Q: How can a nanobody grip a largely helical surface where acidic and basic side chains lie close to hydrophobic ones? Covering a nonpolar group pays, but covering a charge without giving it a partner is costly. The target is an EF-hand domain-containing protein from Photobacterium.

Target sequence: MDSVDVEGIKRDVSHKVVDIFESFEEDNNRLPTMEEFRQLFNNEADQYIGPSETLRVKPGSVLHDKLQEREQKLWRAVNELEAEQRFLRSETY

Starting nanobody: ELQLVESGGGLVQAGGSLTVSCAASGRDFVIVDTGWSRQAPGKERELVAGITHRGRTNYADTVKGRFTISRDNAKNTLYLQMNSLKPEDTAMYYCAAIALSEDFEVTRYWGQGTQVTVSG

A: A ranked series of candidates offers clues, each compared with the best design so far. The structures are modeled, so every binding effect is a prediction rather than a measurement. Numbering runs sequentially along each chain and follows no antibody scheme.

Q: In what direction, if any, would F104G with R108T, both in CDR3, move binding?

A: Downward, by prediction. Binder F104 rests against target V13, R70, K73 and L74, while binder R108 pairs with target E84 and touches F87. The candidate cannot be placed reliably. Losing either set of contacts could explain the drop.

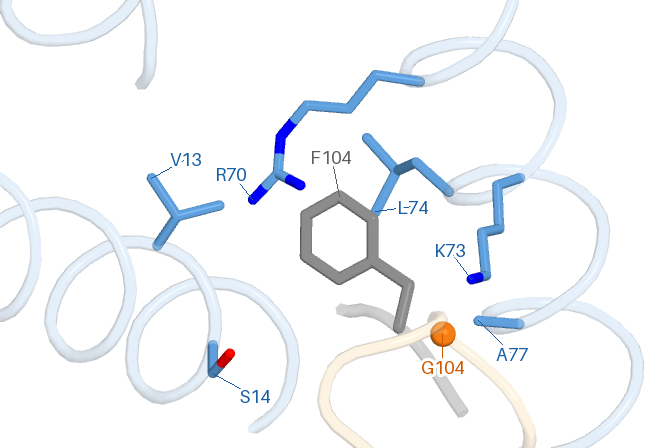
F104G laid onto the earlier design's pose, with the old side chain gray, the new residue orange, and target residues including V13, R70, K73 and L74 blue. Each close-up shows one of several predicted models, with close polar atoms joined by dashes; a bond that most other predictions lack is treated as absent in the text.

Q: What is the verdict on D33R in CDR1 with R108S: tighter, looser or the same?

A: About the same, as modeled. Binder D33 pairs with target R89 but sits near acidic E22; arginine instead pairs with target E25 but sits near basic R89. Binder S108 gives up the bridge to target E84, while binder E102 gains one to target R11. These trades may cancel, and the start remains the reference.

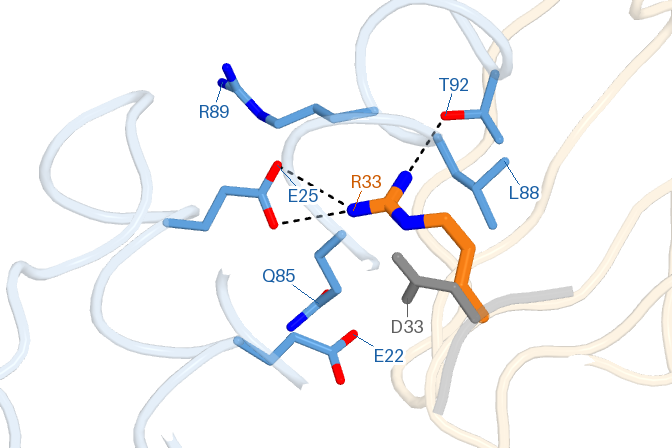
D33R beside target E22, E25, L88 and R89.

Q: Does R54A in CDR2 with I98D in CDR3 favor or disfavor binding?

A: It strongly disfavors predicted binding, and no dependable pose emerges. Binder R54 forms salt bridges with target D19 and E26, which alanine cannot do. Binder I98 lies against target E84 and L88, where aspartate would probably meet repulsion and a poor environment for charge.

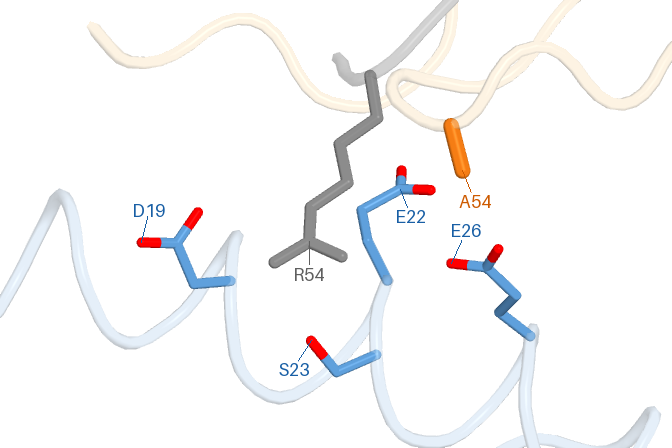
R54A beside target D19, E22, S23 and E26.

Q: Does H53M with R54K, both in CDR2, weaken or strengthen the association?

A: It is predicted to weaken it. Binder H53 touches target V18, and both original residues make backbone hydrogen bonds with target E22. The new arrangement is too uncertain to show which mutation is responsible.

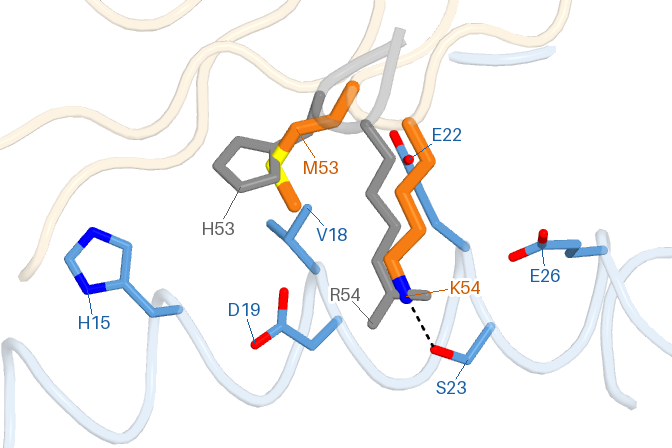
H53M and R54K near target V18, D19, E22 and E26.

Q: Which way would I98Y with F104M move binding?

A: Downward, in the prediction. Tyrosine may crowd target E84 and L88, or flexible methionine may fill the phenylalanine's site less well. Without a trustworthy pose, both remain guesses.

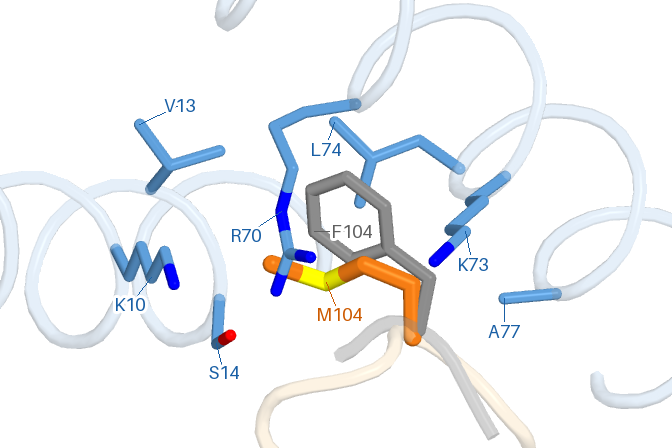
F104M among target V13, R70, K73 and L74.

Q: Tighter, looser or the same for T52R in CDR2 with E102D in CDR3?

A: Tighter, as computed, and both mutations carry forward. Binder T52 hydrogen-bonds to target E22; the longer arginine reaches target E25 for a salt bridge and Y93 for a hydrogen bond, despite nearby R89. Binder D102 loses a backbone hydrogen bond to target R70, but escapes the like charge of E7 and bonds to S14. Either mutation could supply the gain.

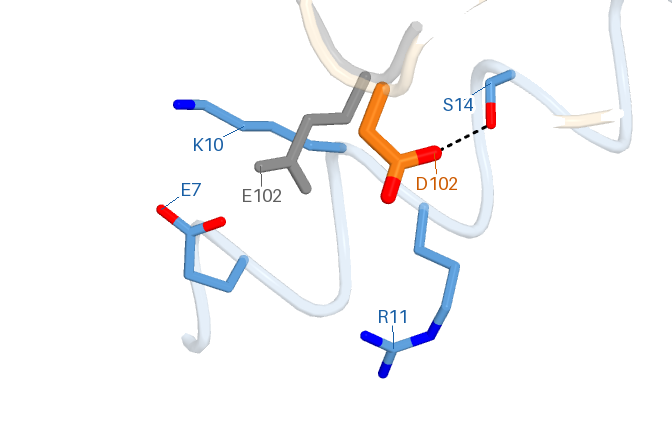
E102D near target E7, K10, R11 and S14.

Q: Is binding favored or disfavored by G50Y with R52W in CDR2?

A: Heavily disfavored, by prediction, with no reliable placement. Tryptophan cannot keep binder R52's salt bridge to target E25. Binder G50 only grazes target L88, but may still lack room for a ring.

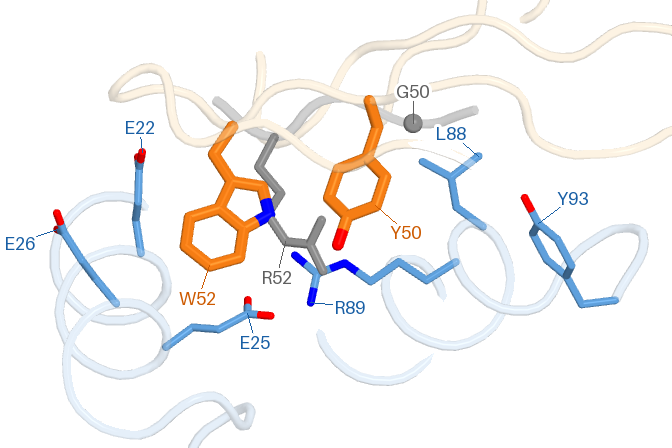
G50Y and R52W near target E25, L88, R89 and Y93.

Q: Would D33W with R56K in CDR2 strengthen or weaken the association?

A: Weaken it, the modeling suggests. Binder W33 still meets target L88 but forfeits the salt bridge to R89. Binder R56 hydrogen-bonds to target N29 and the E25 backbone, whereas lysine hardly reaches E25. Losing these polar links plausibly contributes.

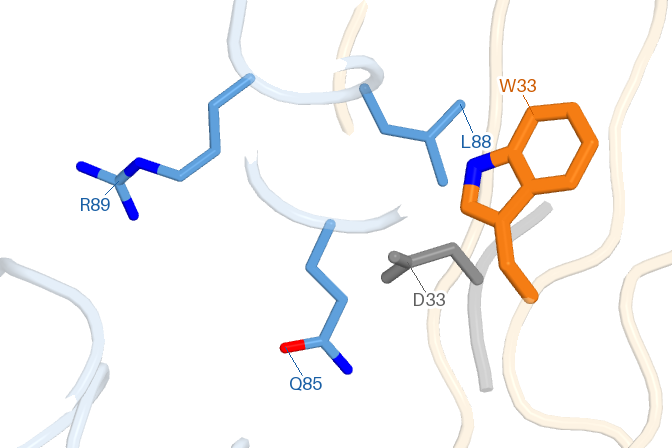
D33W beside target Q85, L88 and R89.

Q: In what direction does R56K with F104E take binding?

A: Sharply downward, as predicted, and the pose is unresolved. Besides risking binder R56's hydrogen bonds, it brings a charge toward target V13 and L74. Target R70 and K73 are basic, but probably offer this position mainly their hydrocarbon stems.

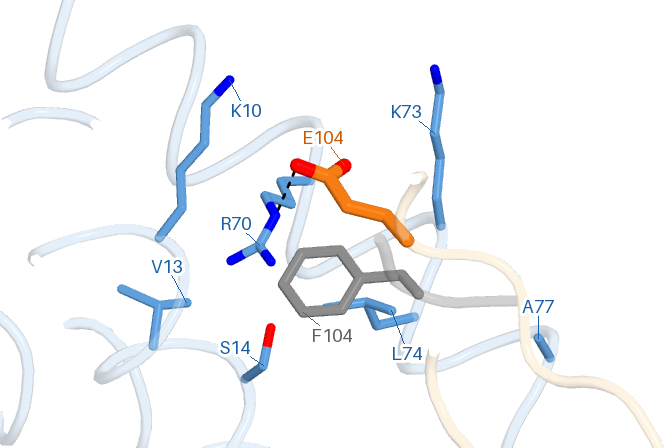
F104E among target V13, R70, K73 and L74.

Q: What is the verdict on D102Y alone?

A: Tighter, by prediction, making it the best design so far. Tyrosine keeps contact with target K10 and R11 and exchanges aspartate's hydrogen bond to S14 for packing. Binder V32 also regains contact with target V18. A broad ring seems to suit the long basic side chains better than a small acid does.

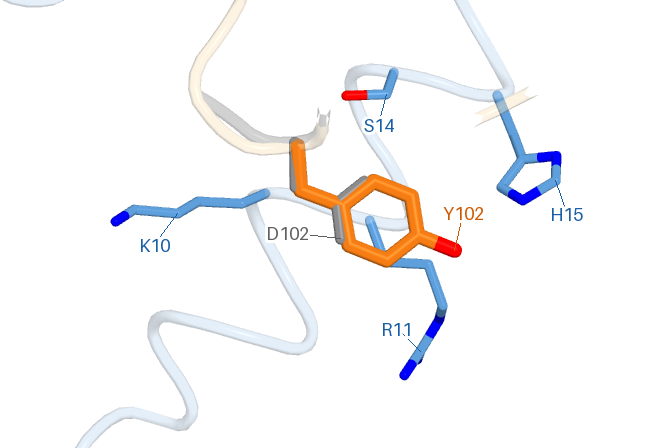
D102Y beside target K10, R11, S14 and H15.

Q: Does Y102R favor or disfavor binding?

A: It disfavors modeled binding, so tyrosine stays. Arginine leaves target K10, R11 and S14 and touches D12 instead, perhaps because the basic patch repels it.

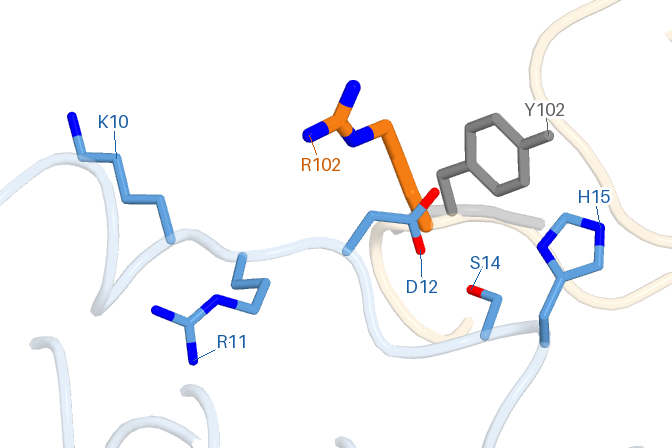
Y102R near target K10, R11, D12 and S14.

Q: Does R54K by itself weaken or strengthen the association?

A: Neither appreciably, as computed, and arginine is retained. Lysine loses the bridge to target E26 but keeps the one to D19, along with hydrogen bonds to E22 and S23. Either positive side chain seems adequate. That casts suspicion on H53M in the earlier pair, although the surrounding design differs.

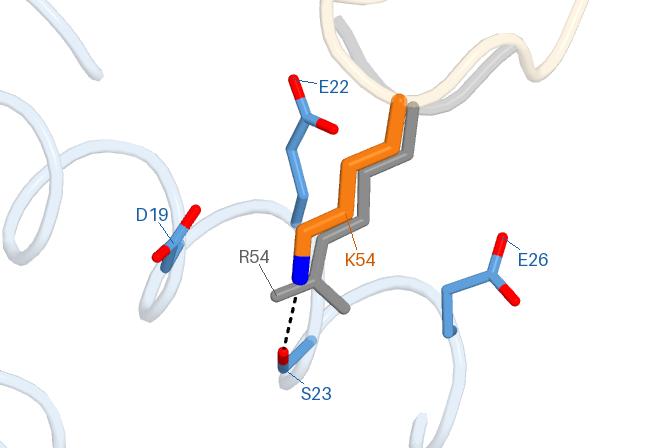
R54K beside target D19, E22, S23 and E26.

Q: Where would T34M in CDR1 with H53Y move binding?

A: Predicted binding stays roughly put, and neither mutation is kept. Binder residue 34 only brushes target L88 in either form. Tyrosine preserves histidine's contact with target V18 and the backbone hydrogen bond to E22, so another ring appears acceptable.

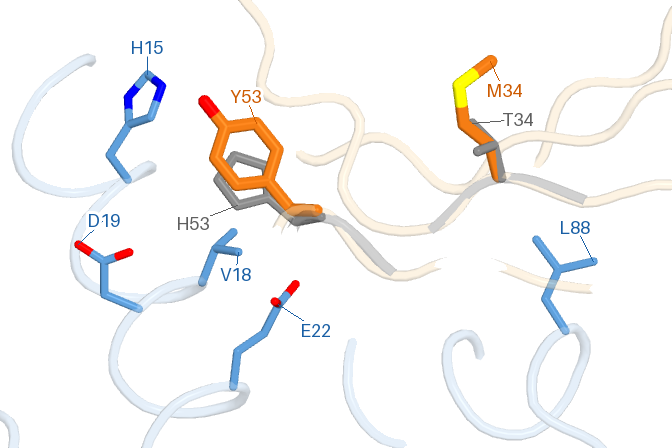
H53Y and T34M near target V18, E22 and L88.

Q: Tighter, looser or the same for V30T in CDR1 with R108G?

A: Far looser, by prediction. Binder V30 nestles against target S14, H15 and V18, and threonine stays there, adding hydrogen bonds that may merely replace those to water. Glycine abandons target E84 and F87, and binder R56 loses its bond to target N29. Since the candidate containing R108S holds level, losing that arginine may not be the whole explanation.

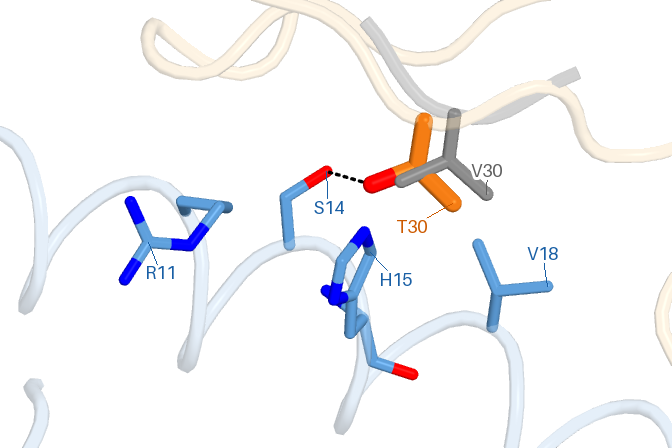
V30T beside target S14, H15 and V18.

Q: Does D33G with S101G in CDR3 favor or disfavor binding?

A: Neither, in the model, so the best design so far stands. At binder position 33, attraction to target R89 disappears along with repulsion from E22, possibly a fair exchange. Binder residues 101 and 53 also lose backbone hydrogen bonds to target S14 and E22, respectively. The contacts do not explain why that costs so little.

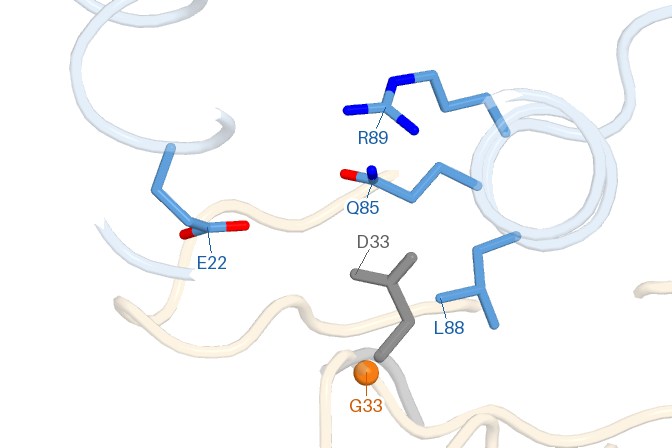
D33G near target E22, L88 and R89.

Q: Does N58F in CDR2 strengthen or weaken the association?

A: It is expected to weaken it. Binder N58 hydrogen-bonds to the backbone of target L88 and rests against T92. Phenylalanine cannot make that bond and scarcely meets T92, suggesting that this target loop prefers a polar partner.

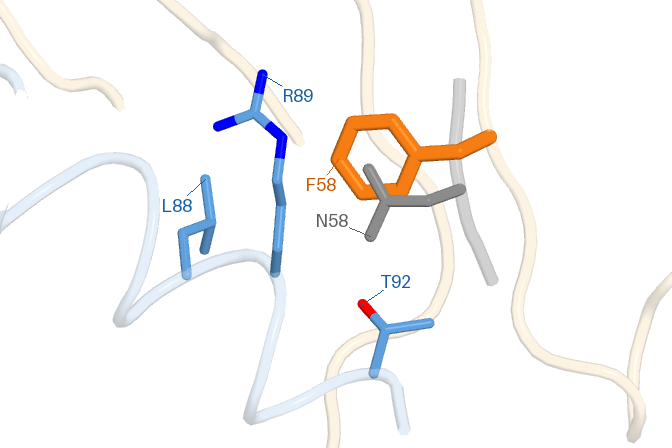
N58F beside target L88, R89 and T92.

Q: Which way does V30N with L100S in CDR3 move binding?

A: Steeply downward, by prediction, with no convincing pose. Binder V30 and L100 together cover target S14, H15, V17 and V18. Polar replacements probably cover this partly hydrophobic helix face poorly, though their effects cannot be separated.

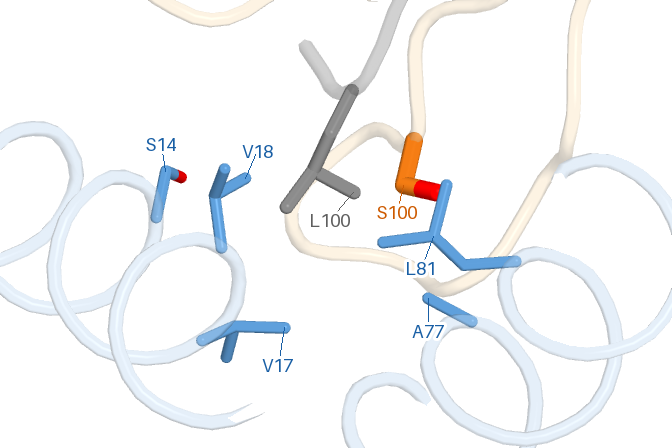
L100S laid onto the earlier design's pose, near target S14, V17, V18 and L81.

Q: What is the verdict on T34M with F104L?

A: Tighter, as modeled, and both are kept. Leucine loses phenylalanine's contact with target V13 but holds R70, K73 and L74. Methionine still only skims target L88, and binder R56 gains a hydrogen bond to the target's E25 backbone. These contacts do not clearly explain the gain, and neither mutation can take sole credit.

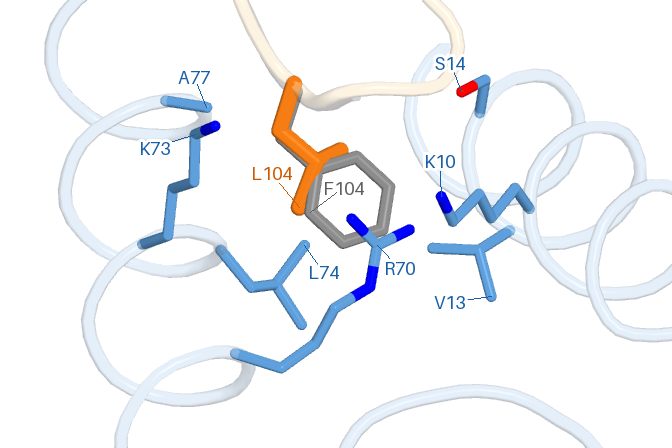
F104L among target V13, R70, K73 and L74.

Q: Which design ranks highest overall?

A: The one carrying T34M, T52R, E102Y and F104L relative to the start. Its predicted binding is far better than the start's, and its interface is modeled with confidence.

Final sequence: ELQLVESGGGLVQAGGSLTVSCAASGRDFVIVDMGWSRQAPGKERELVAGIRHRGRTNYADTVKGRFTISRDNAKNTLYLQMNSLKPEDTAMYYCAAIALSYDLEVTRYWGQGTQVTVSG

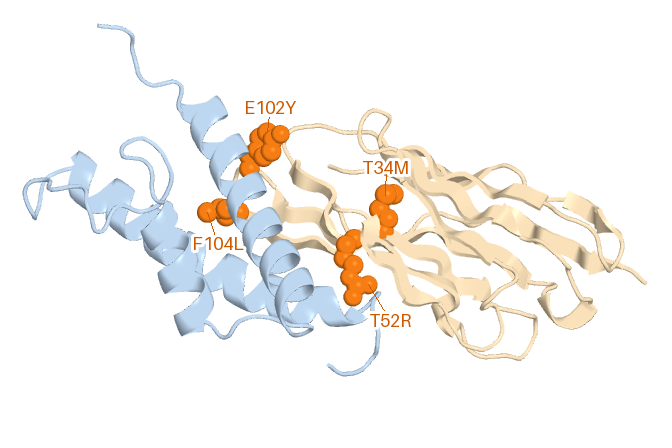
The whole final complex, with the target pale blue, the binder pale orange, and side chains that differ from the start as orange spheres.

Q: What does this target want from a binder?

A: The predictions favor positive CDR2 side chains facing the target's acidic stretch from D19 to E26: arginine at binder positions 52 and 56, and arginine or lysine at 54. Nearby, they favor keeping a ring at binder position 53 and a hydrogen-bonding asparagine at 58.

They also favor nonpolar coverage, with binder V30 and L100 over target V18 and V17, an aromatic ring at binder 102 against target K10 and R11, and a hydrophobic residue such as leucine at binder 104. Binder I98 and R108 hold the region around target E84 and F87, while binder 33 and 101 appear more forgiving.

Predicted binding falls with arginine at binder 102 or phenylalanine at 58. It also falls in candidates with acids at 98 or 104, polar residues at 30 and 100, or bulky rings at 50 and 52, though those warnings rest on paired mutations and are less certain for any single position.